Client: The target is UPF0102 protein DFR74_101721, from bacteria.

Target sequence: MGDARRVADKQALGAYGEELAARYLVAAGMEIVARNWRCRYGELDLIARTSDTTAFVEVKTRTGFGFGTPAEAVTFAKQQRIRRLALLWLAEQDGPWRRIRFDVVSVLIIRGRQPEVRHLEAVF

Starting nanobody: QWQLVESGGGLVQAGGSLRLSCTASGFLSEFAMMGWYRQTAGNEREWVAFITSDGIPRYADSVKGRFTISRDNAKNTVYLQMNSLKPEDTAVYYCATQDVSYGGPVSWGQGTPVTVSS

Folding the sequences together gives this model.
Amino acid sequence: MGDARRVADKQALGAYGEELAARYLVAAGMEIVARNWRCRYGELDLIARTSDTTAFVEVKTRTGFGFGTPAEAVTFAKQQRIRRLALLWLAEQDGPWRRIRFDVVSVLIIRGRQPEVRHLEAVF
Amino acid sequence: QWQLVESGGGLVQAGGSLRLSCTASGFLSEFAMMGWYRQTAGNEREWVAFITSDGIPRYADSVKGRFTISRDNAKNTVYLQMNSLKPEDTAVYYCATQDVSYGGPVSWGQGTPVTVSS
Repeated sequence: MGDARRVADKQALGAYGEELAARYLVAAGMEIVARNWRCRYGELDLIARTSDTTAFVEVKTRTGFGFGTPAEAVTFAKQQRIRRLALLWLAEQDGPWRRIRFDVVSVLIIRGRQPEVRHLEAVF
Repeated sequence: QWQLVESGGGLVQAGGSLRLSCTASGFLSEFAMMGWYRQTAGNEREWVAFITSDGIPRYADSVKGRFTISRDNAKNTVYLQMNSLKPEDTAVYYCATQDVSYGGPVSWGQGTPVTVSS
């Protein structure tokens, strides 16, 4: 079970990155209320909350020091899809509204190094 | 910020009906939710109902089957039809909106009092 084999498997890498993101958010005092929430229009990676805020969290897992799009960059089309999905999830919830936030958690996994997790609050 | 103007409150006998309305001035995106809360003296605001821009309603258990929320997107107006009113429905009713486009605070109206007499 080498690290290279896990890094080469895109599905396993994504799941690992999401697990690291979820652990990071819990360690930061948030509650994970849903993972990989799906409906016919798509999927939300993580939904986390505090007493006064619900955060819809996009997890971005990378395996290199690329200099392309910044970690917090989510295309406008993706932003609109995430907003629609958030509204659909909210429509299933009873009770008082919390503040809404759209976050990115960037997970950098480099062979031979500890994973780096960055939580970028209110990116969009 | 939106300004929310409620109307339709008043005094009504138990078993009666009232229709509250709330108009938002300003732009509401396709991602805005509108709803109603109520508050009695000395208590926290209690959620009553909300409706999404797509017309999906949700209700508190205490009002299901008696209250109906509806929305006119062309007028930025939400309505609360309150039937079979009970004395425990007596409260100040607040219109509320939240637009998930930017993730912001809930916006509140000034409130409209409703009194249900026995």

Consultant: All structures and binding effects discussed here are computed predictions, not measurements.

Client: The binder's F31 in CDR1 rests on target R83, R84 and L87, while its A96 in CDR3 grazes target W97. Does F31->Y/A96->I impair binding?

Consultant: Yes, predicted binding is impaired, so the starting design remains our template. The mutant cannot be placed reliably on the target, so there are no contacts to interpret, and neither substitution can be blamed alone.

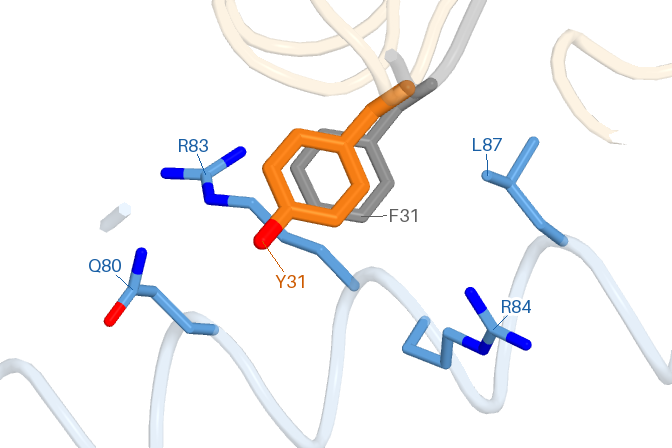
F31->Y near target Q80, R83, R84 and L87, with the old side chain gray, the new one orange and target residues blue. Throughout, dashed lines are the polar contacts of just the one model drawn; the description keeps to bonds found in a majority of the models.

Client: In CDR3, T97 just brushes target W97, and V100 sits against target I100. Weaker or stronger: the binder with T97->V/V100->L?

Consultant: Stronger, by prediction, and this becomes the template. V97 still makes little contact, but L100 reaches target L87, I100 and F102, and its backbone hydrogen-bonds to R83. The longer leucine plausibly fills this hydrophobic patch better, though the substitutions come together and contacts also shift elsewhere.

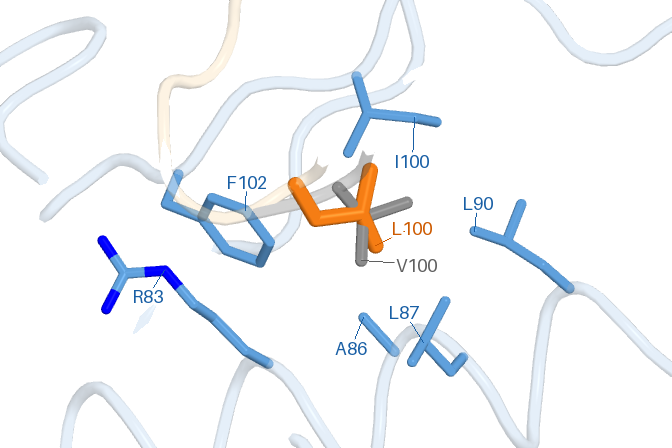
V100->L among target R83, L87, I100 and F102.

Client: Q98 in CDR3 now lies against target I100. Assuming the Q98->V mutant were built, would it beat the template?

Consultant: Probably not; they are predicted to be about even, so Q98 stays. Valine leans on target W97 instead, and nearby gains and losses in packing may cancel.

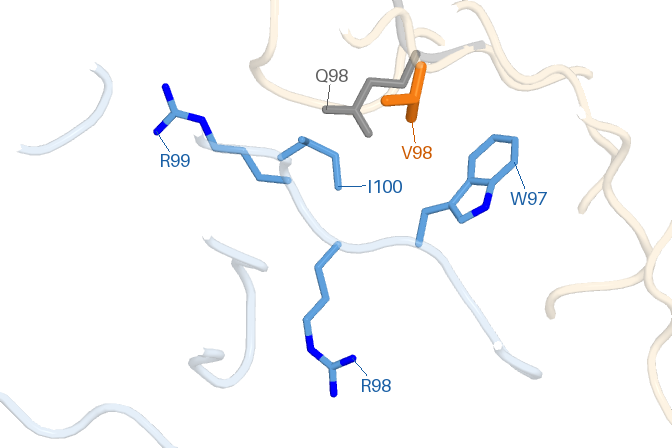
Q98->V beside target W97, R98, R99 and I100.

Client: The binder's F31 covers Q80, R83, R84 and L87 on the target helix. What's the verdict on F31->E?

Consultant: Unfavourable, with far weaker predicted binding. Glutamate keeps only target R83 and L87 and forms no salt bridge, despite the neighbouring arginines. This spot seems to reward a ring lying against their long side chains more than an opposite charge.

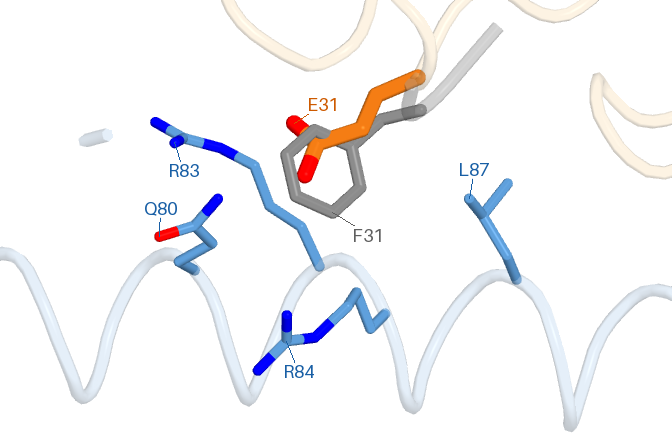
F31->E beside target Q80, R83, R84 and L87.

Client: R58 in CDR2 touches target A91 and E92 and hydrogen-bonds to the backbone of A91 and Q93. If R58->S were the only difference from the template, would binding remain the same?

Consultant: Yes, it is expected to stay about the same, and the template keeps R58. Serine preserves the bond to target A91. Elsewhere, binder D54 gains a salt bridge with target R84, and binder Q98 bonds to the backbone of target R98, perhaps offsetting the lost contacts.

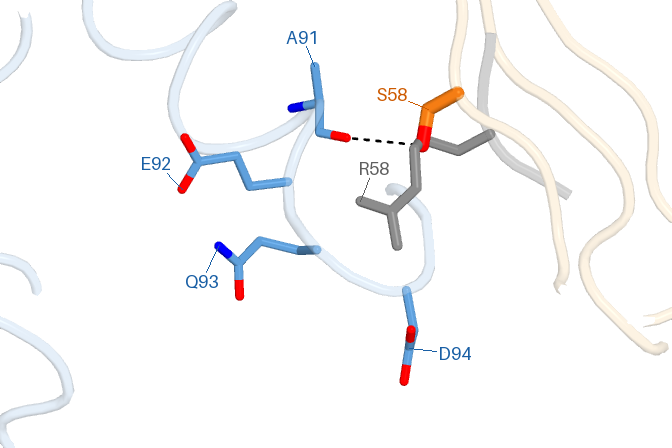
R58->S near target A91, E92, Q93 and D94.

Client: Does R58->D, replacing that same arginine against target A91, E92 and Q93, impair binding?

Consultant: Yes, modelled binding is severely impaired. Aspartate loses those contacts and puts a negative charge near target D94. Since the small, neutral serine is tolerated, repulsion is a likelier cause than lost length.

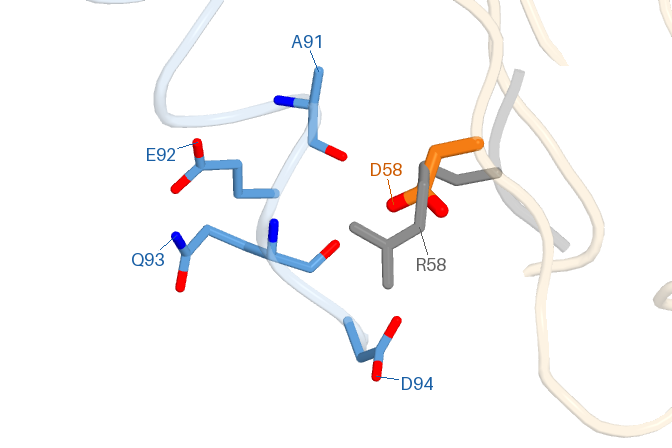
R58->D near target A91, E92, Q93 and D94.

Client: P105 in CDR3 hardly reaches target R99. Weaker or stronger: the binder with P105->E?

Consultant: Stronger in the prediction, so E105 joins the template. It lies along target R99 and forms a salt bridge with it. Binder Q98 and G104 also gain hydrogen bonds to the target backbone at R98 and I100, respectively. The charge pair probably helps seat CDR3 along this strand.

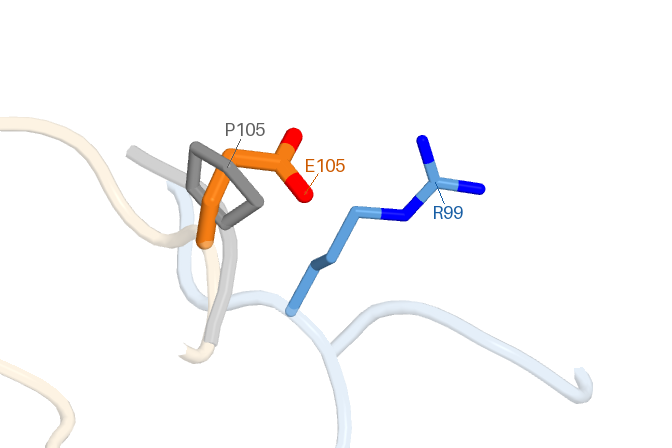
P105->E beside target R99.

Client: The binder's F31 still covers target Q80, R83, R84 and L87. Assuming the F31->Q mutant were built, would it beat the template?

Consultant: Probably not; it is predicted to fall short. Glutamine touches only target R83. With a neutral replacement also losing ground, the missing ring packing looks important regardless of charge.

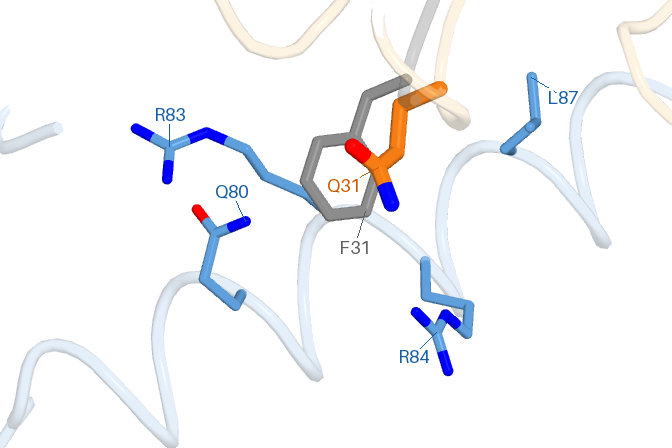
F31->Q beside target Q80, R83, R84 and L87.

Client: M33 in CDR1 contacts target L87, L90 and W97. Binder Q98 touches W97 too and bonds to the backbone of target R98. What's the verdict on M33->R/Q98->E?

Consultant: Unfavourable, with much weaker computed binding. Both new residues touch only target W97, and the bonds to the target backbone at R98 and I100 disappear. Loosening on both helix and strand may explain the drop, but this mutant cannot apportion the blame.

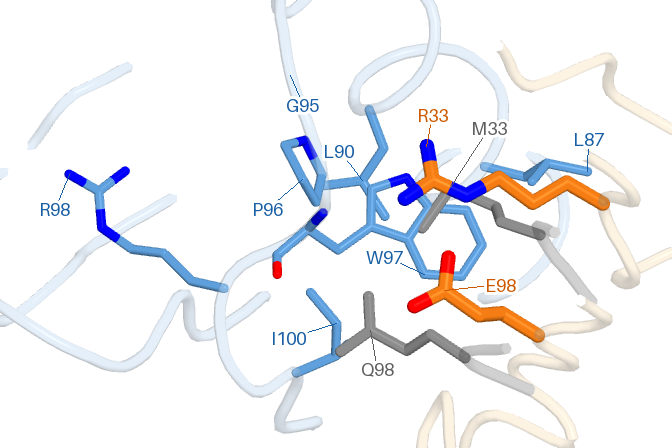
M33->R/Q98->E near target L87, L90, W97, R98 and I100.

Client: F50 in CDR2 rests on target A91 and W97, and binder F31 on target Q80, R83, R84 and L87. If F31->Y/F50->I were the only difference from the template, would binding remain the same?

Consultant: No, it is predicted to decrease sharply. Y31 retains only target R83 and R84, and I50 only W97. Tyrosine's added hydroxyl may fit poorly, isoleucine may be too small to span the same surface, or both.

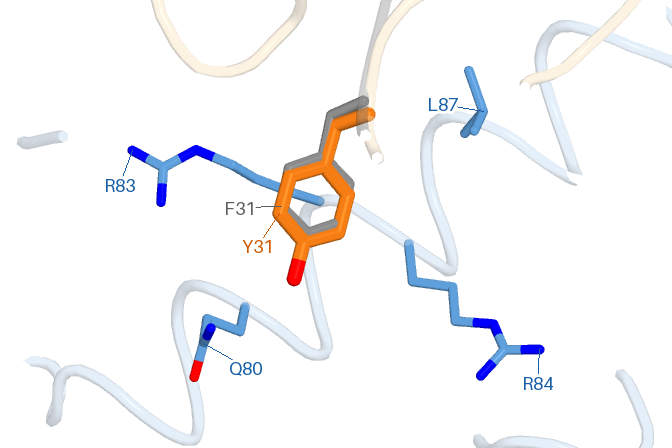
F31->Y beside target Q80, R83, R84 and L87.

Client: G35 in CDR1 skims target W97, while binder R58 now touches target A91 and forms a salt bridge with D94. Does G35->R/R58->G impair binding?

Consultant: Yes, predicted binding is greatly impaired. R35 only grazes target P96, G58 makes no lasting contact, and binder M33 and F50 both come off target W97. A bulky residue at 35 may disturb the packing around that tryptophan, though losing R58 could contribute.

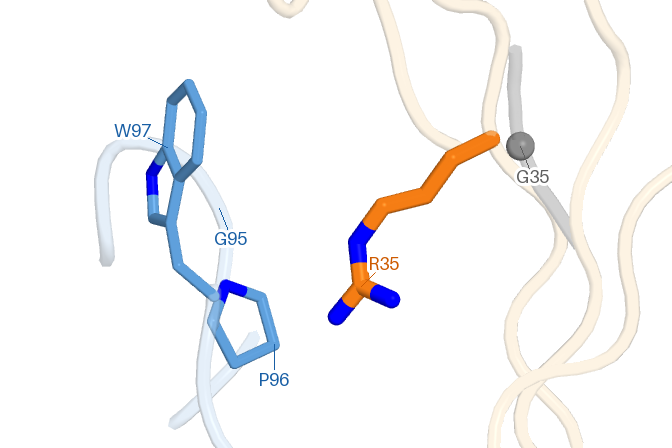
G35->R near target G95, P96 and W97.

Client: Binder M33 lies against target L87, L90 and W97, whereas P57 in CDR2 has no consistent target contact. Weaker or stronger: the binder with M33->R/P57->T?

Consultant: Stronger, as modelled, and both substitutions enter the template. R33 keeps all of methionine's partners, presumably through its hydrocarbon stem. T57 stays off the target, but its neighbour R58 gains contact with target E92 and Q93, perhaps because CDR2 relaxes without proline. Neither substitution earns sole credit, but the earlier M33->R/Q98->E drop now seems to involve more than arginine alone.

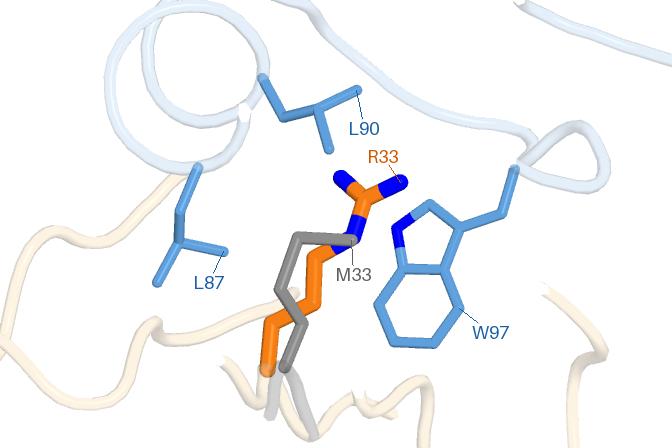
M33->R beside target L87, L90 and W97.

Client: Binder R33 now touches target L87, L90 and W97, and binder R58 spans target A91 to Q93 while pairing with D94. Assuming the R33->K/R58->K mutant were built, would it beat the template?

Consultant: Probably not; its expected binding is weaker. K58 keeps the salt bridge and lies along target E92 to D94, but leaves A91. K33 loses both target leucines. The charges are unchanged, so side-chain shape likely matters at one or both positions.

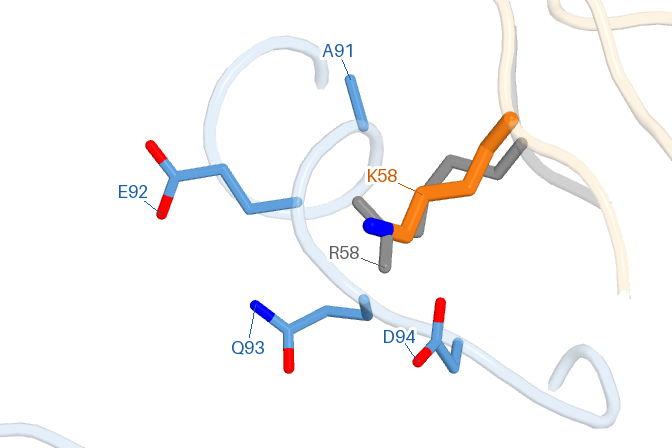
R58->K near target A91, E92, Q93 and D94.

Client: In this template, F31 sits on target Q80, R83 and R84. What's the verdict on F31->W?

Consultant: Unfavourable, with weaker predicted binding. Tryptophan touches the same residues, but binder E30 loses its salt bridge with target R84, and binder R58 slips off target E92 and Q93. The larger ring may nudge the binder out of position.

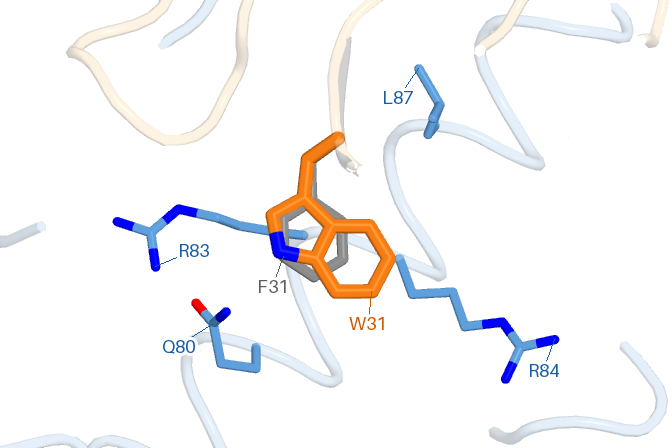
F31->W beside target Q80, R83, R84 and L87.

Client: Take binder R58 again, against target A91 to Q93 and paired with D94. If R58->Y were the only difference, would binding remain the same?

Consultant: No, it is expected to decrease. Tyrosine keeps only target A91, while binder T52 and L100 lose some helix contacts. Serine is tolerated in an earlier template, so awkward bulk may matter more than the missing charge.

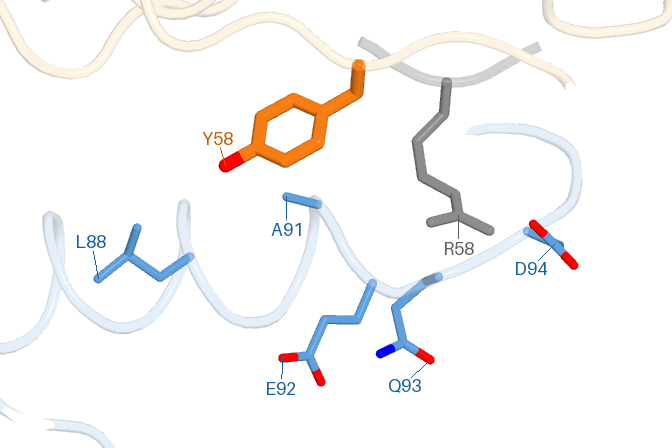
R58->Y near target L88, A91, E92, Q93 and D94.

Client: D54 in CDR2 forms a salt bridge with target R84. Does D54->P impair binding?

Consultant: No; predicted binding is left essentially intact, and the template keeps D54. Proline trades the salt bridge for contact with target L87, apparently an even exchange.

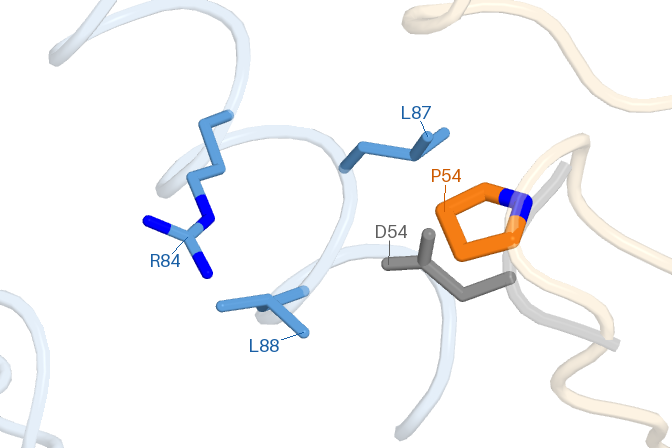
D54->P near target R84, L87 and L88.

Client: Binder Q98 touches target W97 and bonds to the R98 backbone, while binder E105 pairs with target R99. Weaker or stronger: the binder with Q98->N/E105->K?

Consultant: Weaker, by prediction. The shorter N98 still touches target W97 but loses the backbone bond, and K105 scarcely meets R99. Replacing an attraction with like charges probably hurts, though the two effects are not separated.

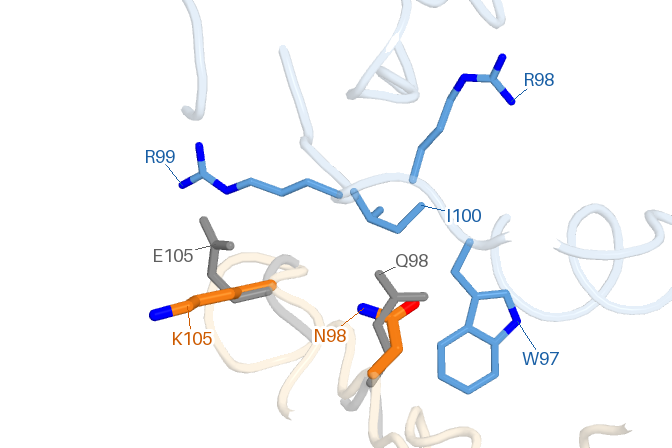
Q98->N/E105->K beside target W97, R98, R99 and I100.

Client: Which design is best overall?

Consultant: The one carrying M33->R/P57->T/T97->V/V100->L/P105->E. It is predicted to bind far better than the start, with a confidently modelled interface.

Its sequence is: QWQLVESGGGLVQAGGSLRLSCTASGFLSEFARMGWYRQTAGNEREWVAFITSDGITRYADSVKGRFTISRDNAKNTVYLQMNSLKPEDTAVYYCAVQDLSYGGEVSWGQGTPVTVSS

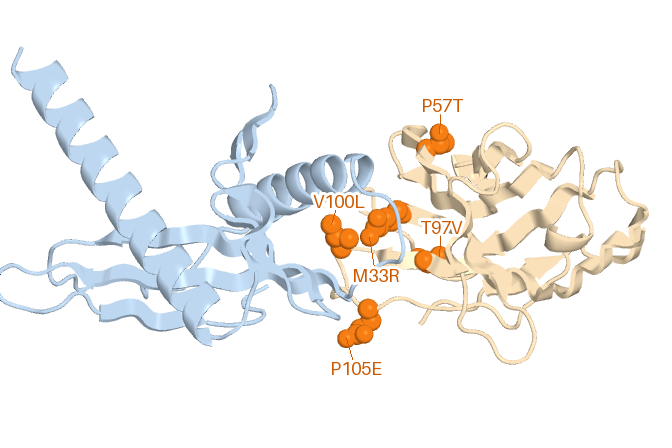
The whole final complex, with the target pale blue, the binder pale orange and side chains that differ from the start as orange spheres.

Client: What does this target want from a binder?

Consultant: The predictions favor close packing on its helix and around its loop residue W97, flanked by complementary charges. On the helix, that means phenylalanine at binder position 31, probably leucine at 100, and a long side chain at 33 that reaches target L87 and L90, such as arginine alongside binder T57. Binder Y37, F50, A96, Q98 and V106 surround the tryptophan.

They also favor glutamate at binder 105, facing target R99. Arginine suits 58, near target D94, although serine is tolerated, as are proline at 54 and valine at 98.

They argue against an acid or tyrosine at 58, and polar or larger replacements at 31. Less certainly, because these come in paired substitutions, they disfavor bulk at 35, losing the ring at 50, an acid at 98 and a positive charge at 105.